# Shaping a nanobody against an ACP-like domain

The target, an ACP-like domain-containing protein from Pseudomonadota: MKALKTLAPALVLGMALTGVAHAETMDARQADATTTKVRQTAYQCSIGGKVKVTYGLNKQNLPTYAKAHLGGKTRFLPINLAHSDIAGTSFGDENSWNIDTSALTLNNYHKADLMVQDPDSVIAYKNCRVIGTKKIKG

The starting nanobody: QVQLVESGGGLVRPGGSLRLSCAASGSISSFFYMGWYRQAPGKQRELVARILRNGFISYADSVKGRFTISRDNAKNAVYLQMNSLKPEDTAVYYCNADPSMSSSDEYWGQGTQVTVSS

In silico complex, binder last:
């Protein structure tokens, strides 16, 4: 619909002060398509209790996505390239669930730290220890 | 061990601006996140803004577009620029910091009063 697309640029311009509509996260199709290895880490957290996170990793053993059952639903969260670096890896964005880990790789997923924020930025999981891991693919 | 000291609070008219500062007694570059909470009389302390070490920022819905959090590791400080202030922004504002993802404890400042009134 032409009017909706026109309103979308105007809404983005009204919200362009936020910059939220672009480039923070990898496109979900790209994240899935570039994934060659899949690993799952189970956590016990002093805030939030138990949670399992499935990490996608690419051919270079670097993360592409995190997937977890959060708020009653499976959430697929592509890596947030704007906020991932040597200090830590971020998945998702401010308008969705957000998962933060230590700088995640294939070599450290089994001991990576975890914090999860819900869409209202409430901390849902934090201060976690790994209680199990599973190789799913690759 | 790390002490946080807020400053920049005060009395301001509706529509006005204030800039809060939080100075840390030690290096903040390794802290997992820093942020601002506020507590109005008779209310629970609520998140205002949080900035993670990796630059990820969260805001309460009530302040989005009006408040901006920023972090200056060289000055060991975090800031809250508050624009378009409203009477409902009246509260004691607290700086907080979390040293690591694997800690359940946070550091808190003593707070700075912000009063928005005619």
């Amino acid at each position: 619909m032409k009017a909706l697309k026109t309103l979308a640029p105007a809404l983005v311009l009204g919200m362009a002060l936020t910059g939220v509509a672009h480039a923070e996260t990898m496109d979900a199709r790209q994240a899935d398509a570039t994934t060659t290895k899949v690993r799952q880490t189970a956590y016990q957290c002093s805030i939030g209790g138990k949670v399992k996170v499935t990490y996608g990793l690419n051919k270079q053993n670097l993360p592409t996505y995190a997937k977890a059952h959060l708020g009653g639903k499976t959430r697929f969260l592509p890596i947030n390239l704007a906020h991932s670096d040597i200090a830590g890896t971020s998945f998702g964005d401010e308008n969705s669930w957000n998962i933060d880990t230590s700088a995640l790789t294939l070599n450290n997923y089994h001991k990576a730290d975890l914090m999860v924020q819900d869409p209202d930025s409430v901390i849902a999981y934090k201060n976690c220890r790994v209680i199990g891991t599973k190789k799913i693919k690759g | 061990q790390v002490q946080l000291v807020e400053s920049g609070g005060g009395l301001v008219r509706p529509g006005g601006s204030l800039r809060l500062s939080c100075a840390a007694s030690g290096s903040i570059s390794s802290f997992f996140y820093m942020g601002w909470y506020r507590q109005a009389p008779g209310k629970q302390r609520e998140l205002v803004a949080r900035i993670l070490r990796n630059g990820f920022i969260s805001y309460a819905d009530s302040v989005k577009g009006r408040f901006t959090i920023s972090r200056d590791n060289a000055k060991n400080a975090v800031y809250l620029q508050m624009n378009s202030l409203k009477p409902e922004d009246t509260a004691v504002y607290y700086c907080n910091a979390d040293p690591s993802m694997s800690s359940s404890d946070e550091y808190w400042g003593q707070g700075t009063q912000v009063t928005v009134s005619s």

The site spans target strands carrying Asn98, Asp100, Met115, Gln117 and Lys126, and loops carrying His83, Glu94, Ser121 and Ile123. All structures and outcomes here come from computer models, not measurements. Each round mutates the incumbent, the best binder so far. Numbering runs sequentially along each chain, not by an antibody scheme.

## CDR2 and its surroundings

Q: In round 1, do Arg50Glu and Ser103Tyr tend to improve or spoil binding?

A: They are predicted to spoil it badly, leaving no reliable pose. Arg50 in CDR2 had hydrogen-bonded to target Gln117 and the Ser121 backbone and rested against Ile123, while Ser103 in CDR3 bonded through its backbone to target Lys126. Either mutation could be responsible.

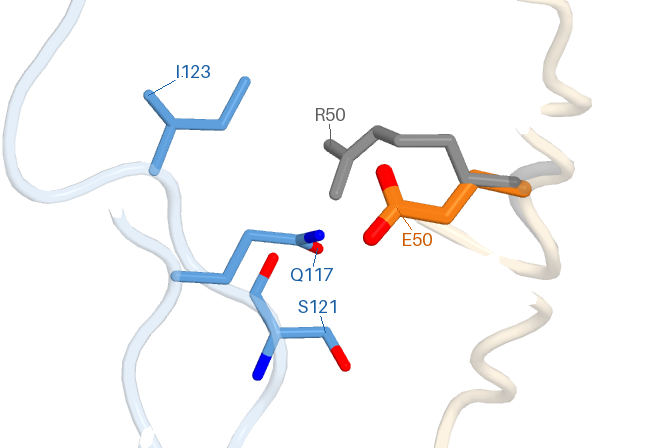
Arg50Glu laid onto the earlier pose, with the old side chain gray, the new one orange, and target Gln117, Ser121 and Ile123 blue. Only one of the repeated predictions is pictured each time, with dashes for its possible hydrogen bonds; only those that persist from model to model count as bonds in the text.

Q: Does round 2's Tyr59Gln variant hold onto the target as well as before?

A: Yes, about as well in the model, and the incumbent stays. Both residues hydrogen-bond to target Glu94 through the backbone, which probably makes the ring dispensable.

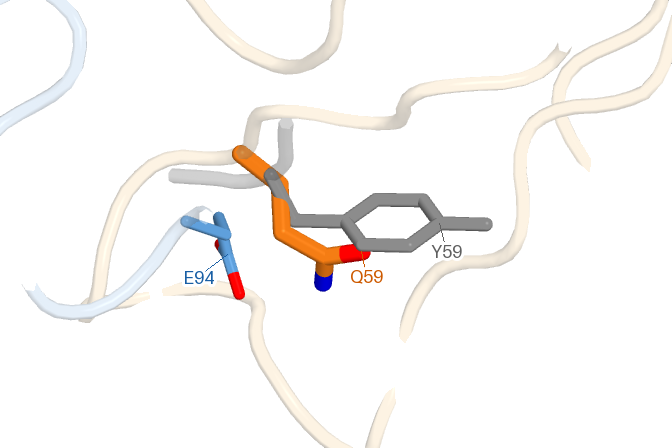
Tyr59Gln beside target Glu94.

Q: Is Ser58Tyr, in round 3, bad news for binding?

A: Yes, predicted binding weakens. Serine hydrogen-bonded to target Gln117 and Ser121. Tyrosine lies against both, plus Glu94 and Asn98, and bonds to Asn98 and Gln117. Binder Asn54 loses a backbone bond to target His83, but the contacts do not clearly explain the setback.

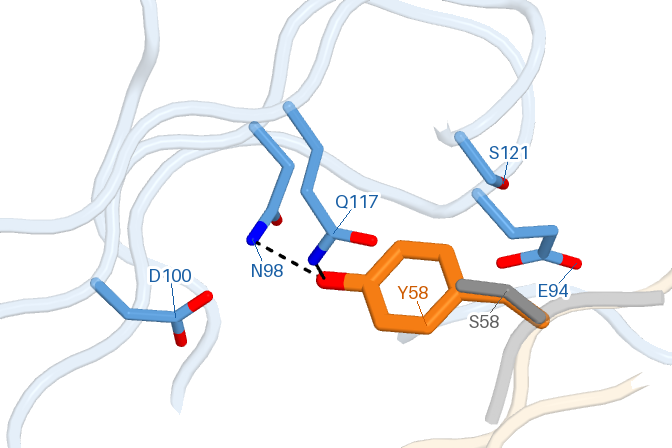
Ser58Tyr among target Glu94, Asn98, Gln117 and Ser121.

Q: How is binding affected by Asn54Thr in round 4?

A: Hardly at all, the model says, so Asn54 remains. Threonine gives up hydrogen bonds to target Asp100 and the His83 backbone, but keeps its own backbone bond to His83 and nestles against Ala87 and Gly88, perhaps in compensation.

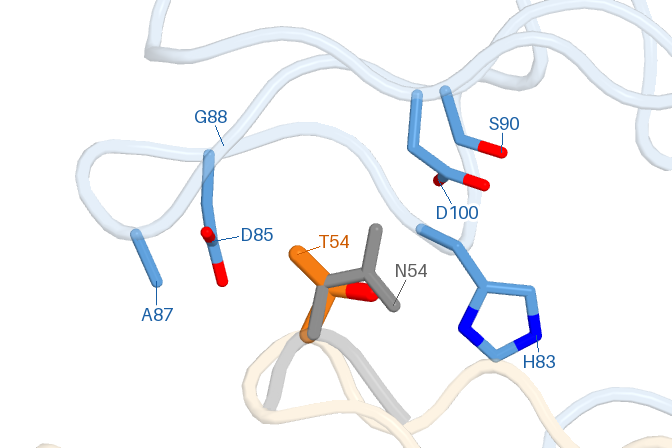
Asn54Thr near target His83, Ala87, Gly88 and Asp100.

Q: Does round 5's Leu52Tyr improve or spoil binding?

A: It spoils predicted binding severely, and no dependable pose emerges. Leucine sat against target Asp100 and Met115, where a larger, rigid ring may not fit.

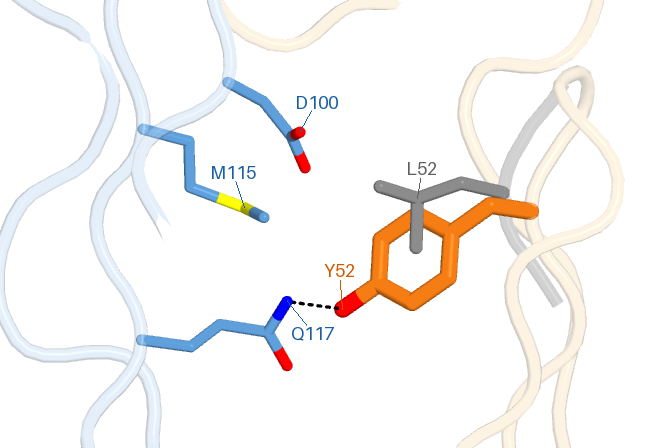
Leu52Tyr with target Asp100, Met115 and Gln117.

Q: With Ser58Phe in round 6, does the binder hold on as well?

A: Yes, and better by prediction, making this the incumbent. Phenylalanine trades serine's hydrogen bonds for packing against target Glu94, Asn98, Gln117 and Ser121, while binder Lys64 gains a bond to target Asn95. Tyrosine covered the same residues, so its hydroxyl may have been awkward to accommodate.

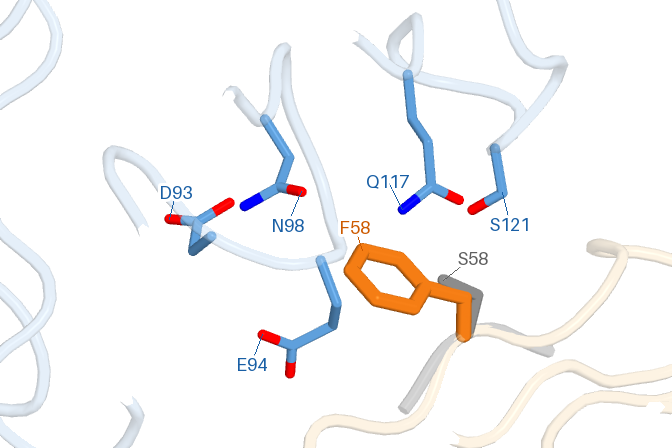
Ser58Phe among target Glu94, Asn98, Gln117 and Ser121.

Q: Are Arg50Tyr and Phe56Met bad news in round 7?

A: Yes, computed binding falls sharply, without a trustworthy pose. The pair removes arginine's hydrogen-bonding tip and the ring that lay against target His83, Ser90, Asp93 and Glu94. This round cannot separate the two effects.

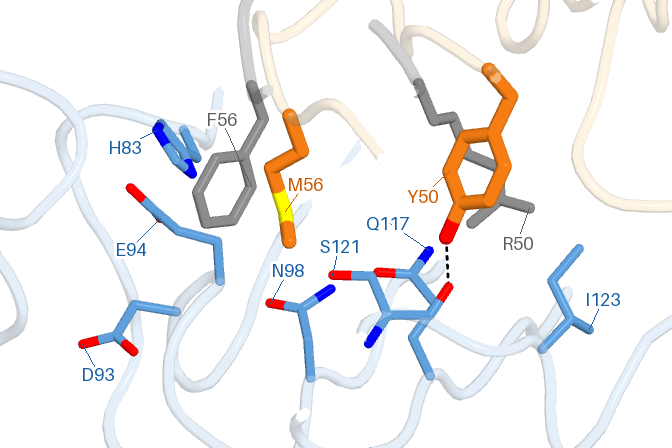
Phe56Met and Arg50Tyr with target His83, Asp93, Glu94, Gln117, Ser121 and Ile123.

## Around target Met115 and Glu94

Q: How do Tyr33Ile and Tyr59Arg affect binding in round 8?

A: Positively, in the model, and both join Phe58 in the new incumbent. In CDR1, Ile33 keeps tyrosine's contact with target Met115 but loses Ile123. Tyr59 only grazed target Ser121, whereas Arg59 forms a salt bridge and a backbone hydrogen bond with Glu94. Charge pairing plausibly helps, though neither mutation is tested alone.

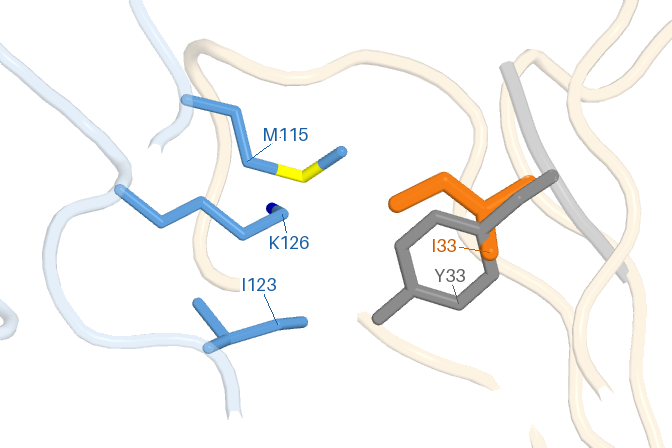
Tyr33Ile near target Met115, Ile123 and Lys126.

Q: Round 9 tries Arg50Tyr alone: does it improve or spoil binding?

A: It is predicted to spoil it greatly, again with no reliable pose. Tyrosine probably cannot reproduce the bonds that arginine's long, flexible side chain makes to target Gln117 and the Ser121 backbone.

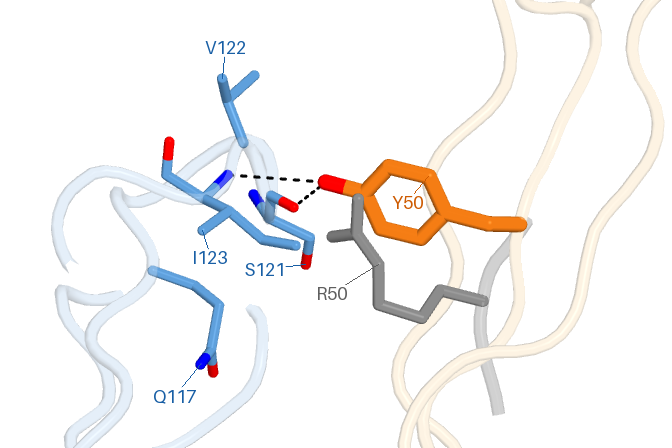
Arg50Tyr facing target Gln117, Ser121 and Ile123.

## CDR3 and CDR2 along the target's strands

Q: Does round 10's Ser103Asp variant hold on as well?

A: Yes, about equally in the prediction, so Ser103 stays. Its backbone bond to target Lys126 disappears, and aspartate merely brushes Lys126 and Asn127, forming no salt bridge. Small gains at binder Leu52 and Asn54 may offset the loss.

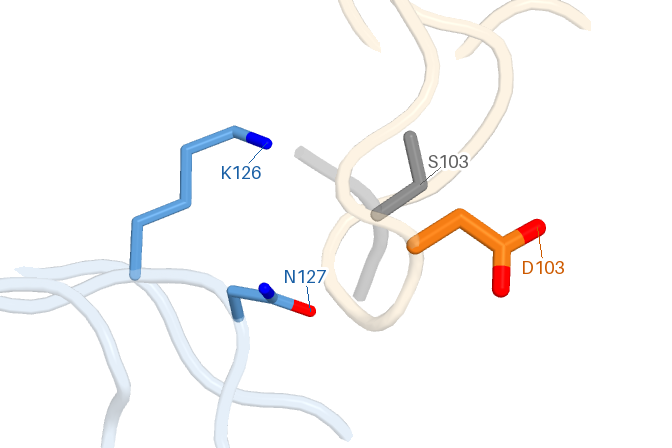
Ser103Asp beside target Lys126 and Asn127.

Q: Are Asp98Glu and Ser100Tyr bad news in round 11?

A: Yes, modelled binding weakens. Glu98 preserves the salt bridge to target Lys126, but Tyr100 loses serine's backbone bond to that lysine and finds no steady partner. Binder Met101 also loses its backbone pairing with target Asn127, suggesting that either mutation disturbs the loop.

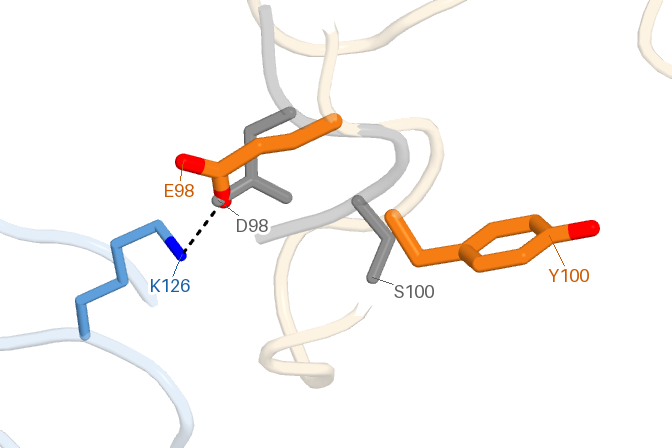
Asp98Glu and Ser100Tyr around target Lys126.

Q: How is binding affected by round 12's Asn54Asp and Asp98Ser?

A: Very negatively, by prediction, and the pose shifts. Asp54 bonds to target His83, though no longer to its backbone, and Ser98 loses the Lys126 salt bridge. That loss is a plausible cause, but so is adding negative charge near an acidic target surface.

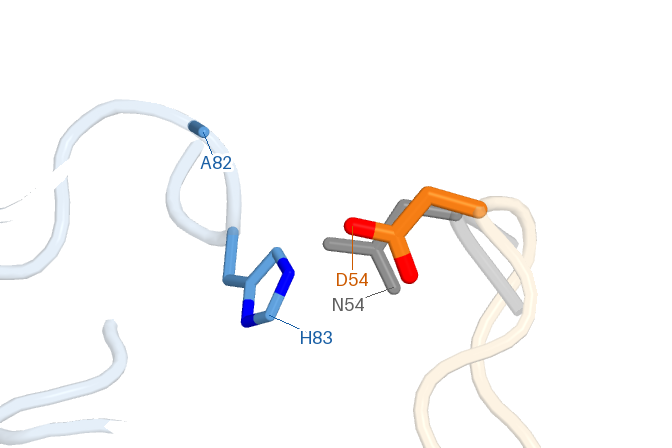
Asn54Asp near target Ala82 and His83, with the old binder laid onto the new pose.

Q: Do Phe58Leu and Met101Tyr improve or spoil binding in round 13?

A: They seem to do neither in the model, and are not kept. Leu58 retains target Gln117 and Ser121 but lets go of Glu94 and Asn98. Tyr101 covers target Asp100, Thr101 and Asp113 through Met115, as methionine did, and keeps the backbone pairing with Asn127. That patch appears to accept either large side chain.

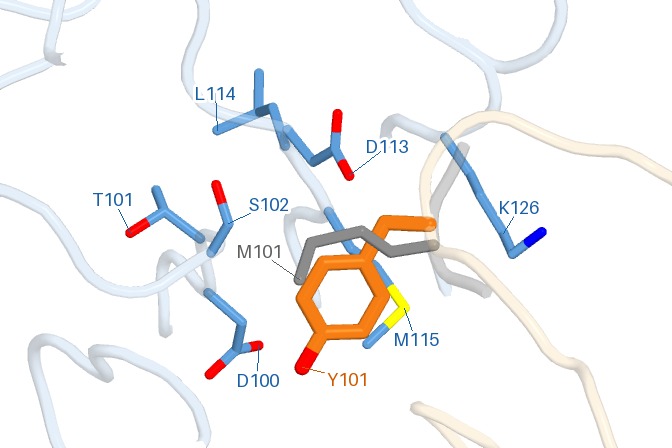
Met101Tyr against target Asp100, Thr101, Asp113, Leu114 and Met115.

## The CDR2 and CDR1 face

Q: With Phe58Asn and Arg59Tyr in round 14, does the binder hold on as well?

A: No, it is expected to hold less well. Asn58 replaces broad ring packing with hydrogen bonds to target Gln117 and Ser121. Tyr59 keeps the backbone bond to target Glu94 but loses the salt bridge, which binder Lys64 takes up. Either mutation may account for the decline.

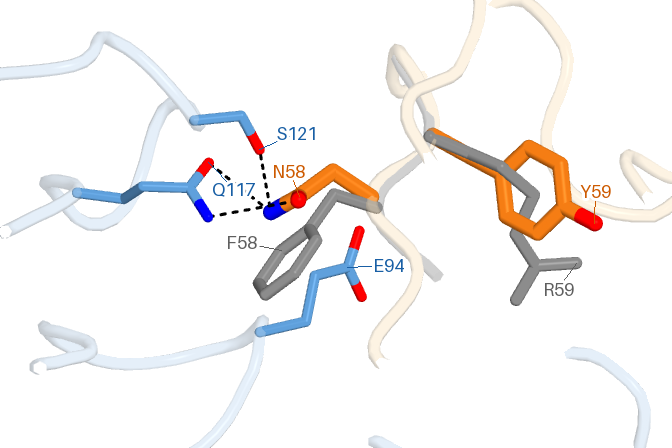
Phe58Asn and Arg59Tyr near target Glu94, Gln117 and Ser121, with the old binder laid onto the new pose.

Q: Is round 15's Ile33Asp bad news?

A: Yes, very bad news for predicted binding. Aspartate scarcely reaches target Met115, where isoleucine packed, and binder Leu52 loses that methionine too. A charge probably disrupts this small hydrophobic cluster.

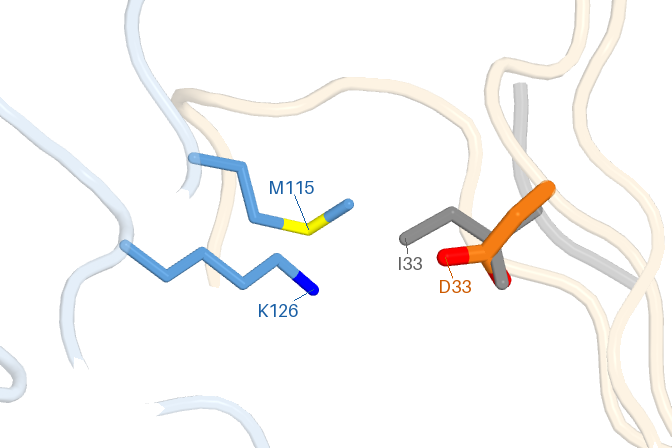
Ile33Asp near target Met115 and Lys126.

Q: How does Gly55Leu affect binding in round 16?

A: Computed binding suffers heavily. Both residues only skim target His83, so contacts offer no explanation. The CDR2 turn may need a backbone shape that glycine adopts easily.

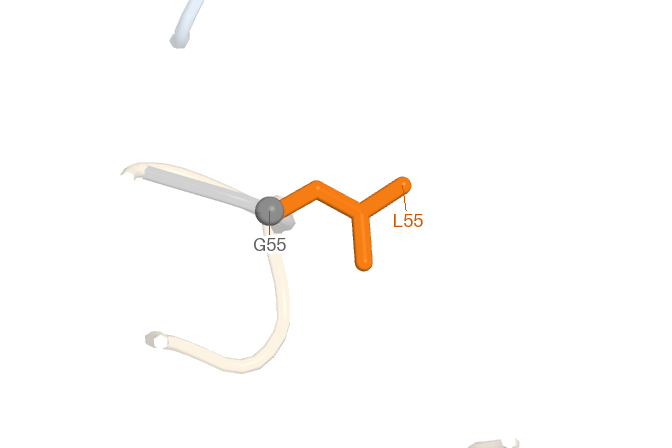
Gly55Leu, with no target residue close enough to be drawn.

Q: Does Asn54Leu improve or spoil binding in round 17?

A: It tends to spoil it in the model. Leucine touches target His83, Ser84 and Asp85 but cannot make asparagine's hydrogen bond to the His83 backbone. Since threonine was tolerated, this spot may prefer something small and polar.

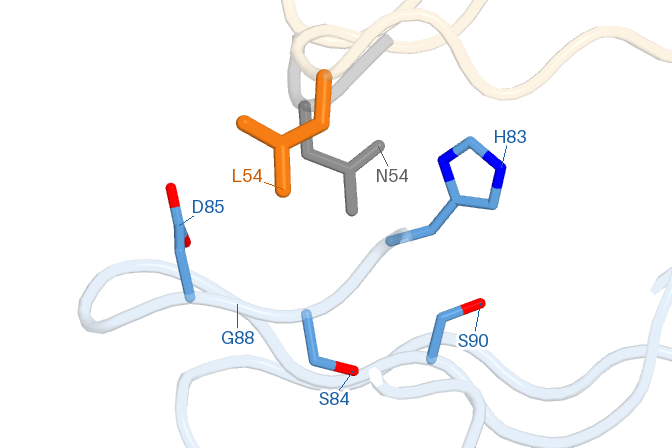
Asn54Leu beside target His83, Ser84 and Asp85.

Q: Does round 18's Phe58Ser variant hold on as well?

A: Yes, and even better by prediction, so it becomes the incumbent. Serine exchanges the ring's packing for a hydrogen bond to target Gln117. Binder Arg50 now packs against target Gln117, Leu52 reaches Asp100, and Asn54 bonds to the Gly88 backbone. This reverses round 6, suggesting that the best residue at 58 depends on positions 33 and 59, which have since changed.

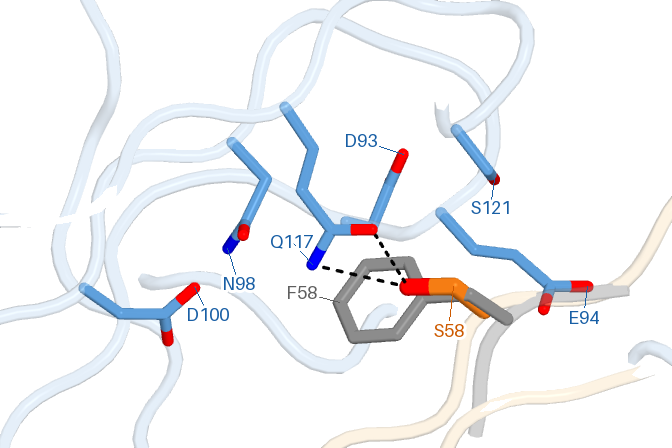
Phe58Ser among target Glu94, Asn98, Gln117 and Ser121.

## What this target wants

The best design overall: QVQLVESGGGLVRPGGSLRLSCAASGSISSFFIMGWYRQAPGKQRELVARILRNGFISRADSVKGRFTISRDNAKNAVYLQMNSLKPEDTAVYYCNADPSMSSSDEYWGQGTQVTVSS

It differs from the start only by Tyr33Ile and Tyr59Arg, yet is predicted to bind far better, with a confidently modelled interface.

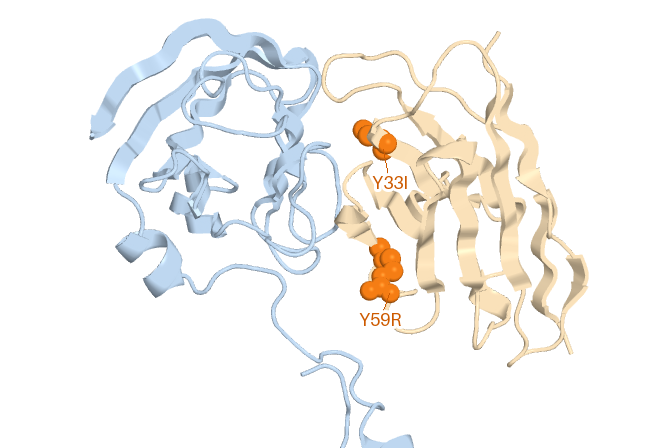
The final complex, with the target pale blue, the binder pale orange, and side chains that differ from the start as orange spheres.

The predictions favor binder Arg50 reaching target Gln117 and Ser121, and aliphatic Ile33 and Leu52 against target Met115. They favor designs with complementary charges: Arg59 for target Glu94 and Asp98 for target Lys126. In CDR2 they prefer a small, neutral, polar residue at 54, glycine at 55 and, alongside Ile33 and Arg59, serine at 58. Phe56 covers target His83, while CDR3 supplies backbone bonds to target Lys126 and Asn127 and a large side chain at 101.

They disfavor tyrosine at 50, 52 or 58, aspartate at 33, and leucine at 54 or 55. Extra contact alone does not ensure better predicted binding, and an early gain deserves retesting once other positions change.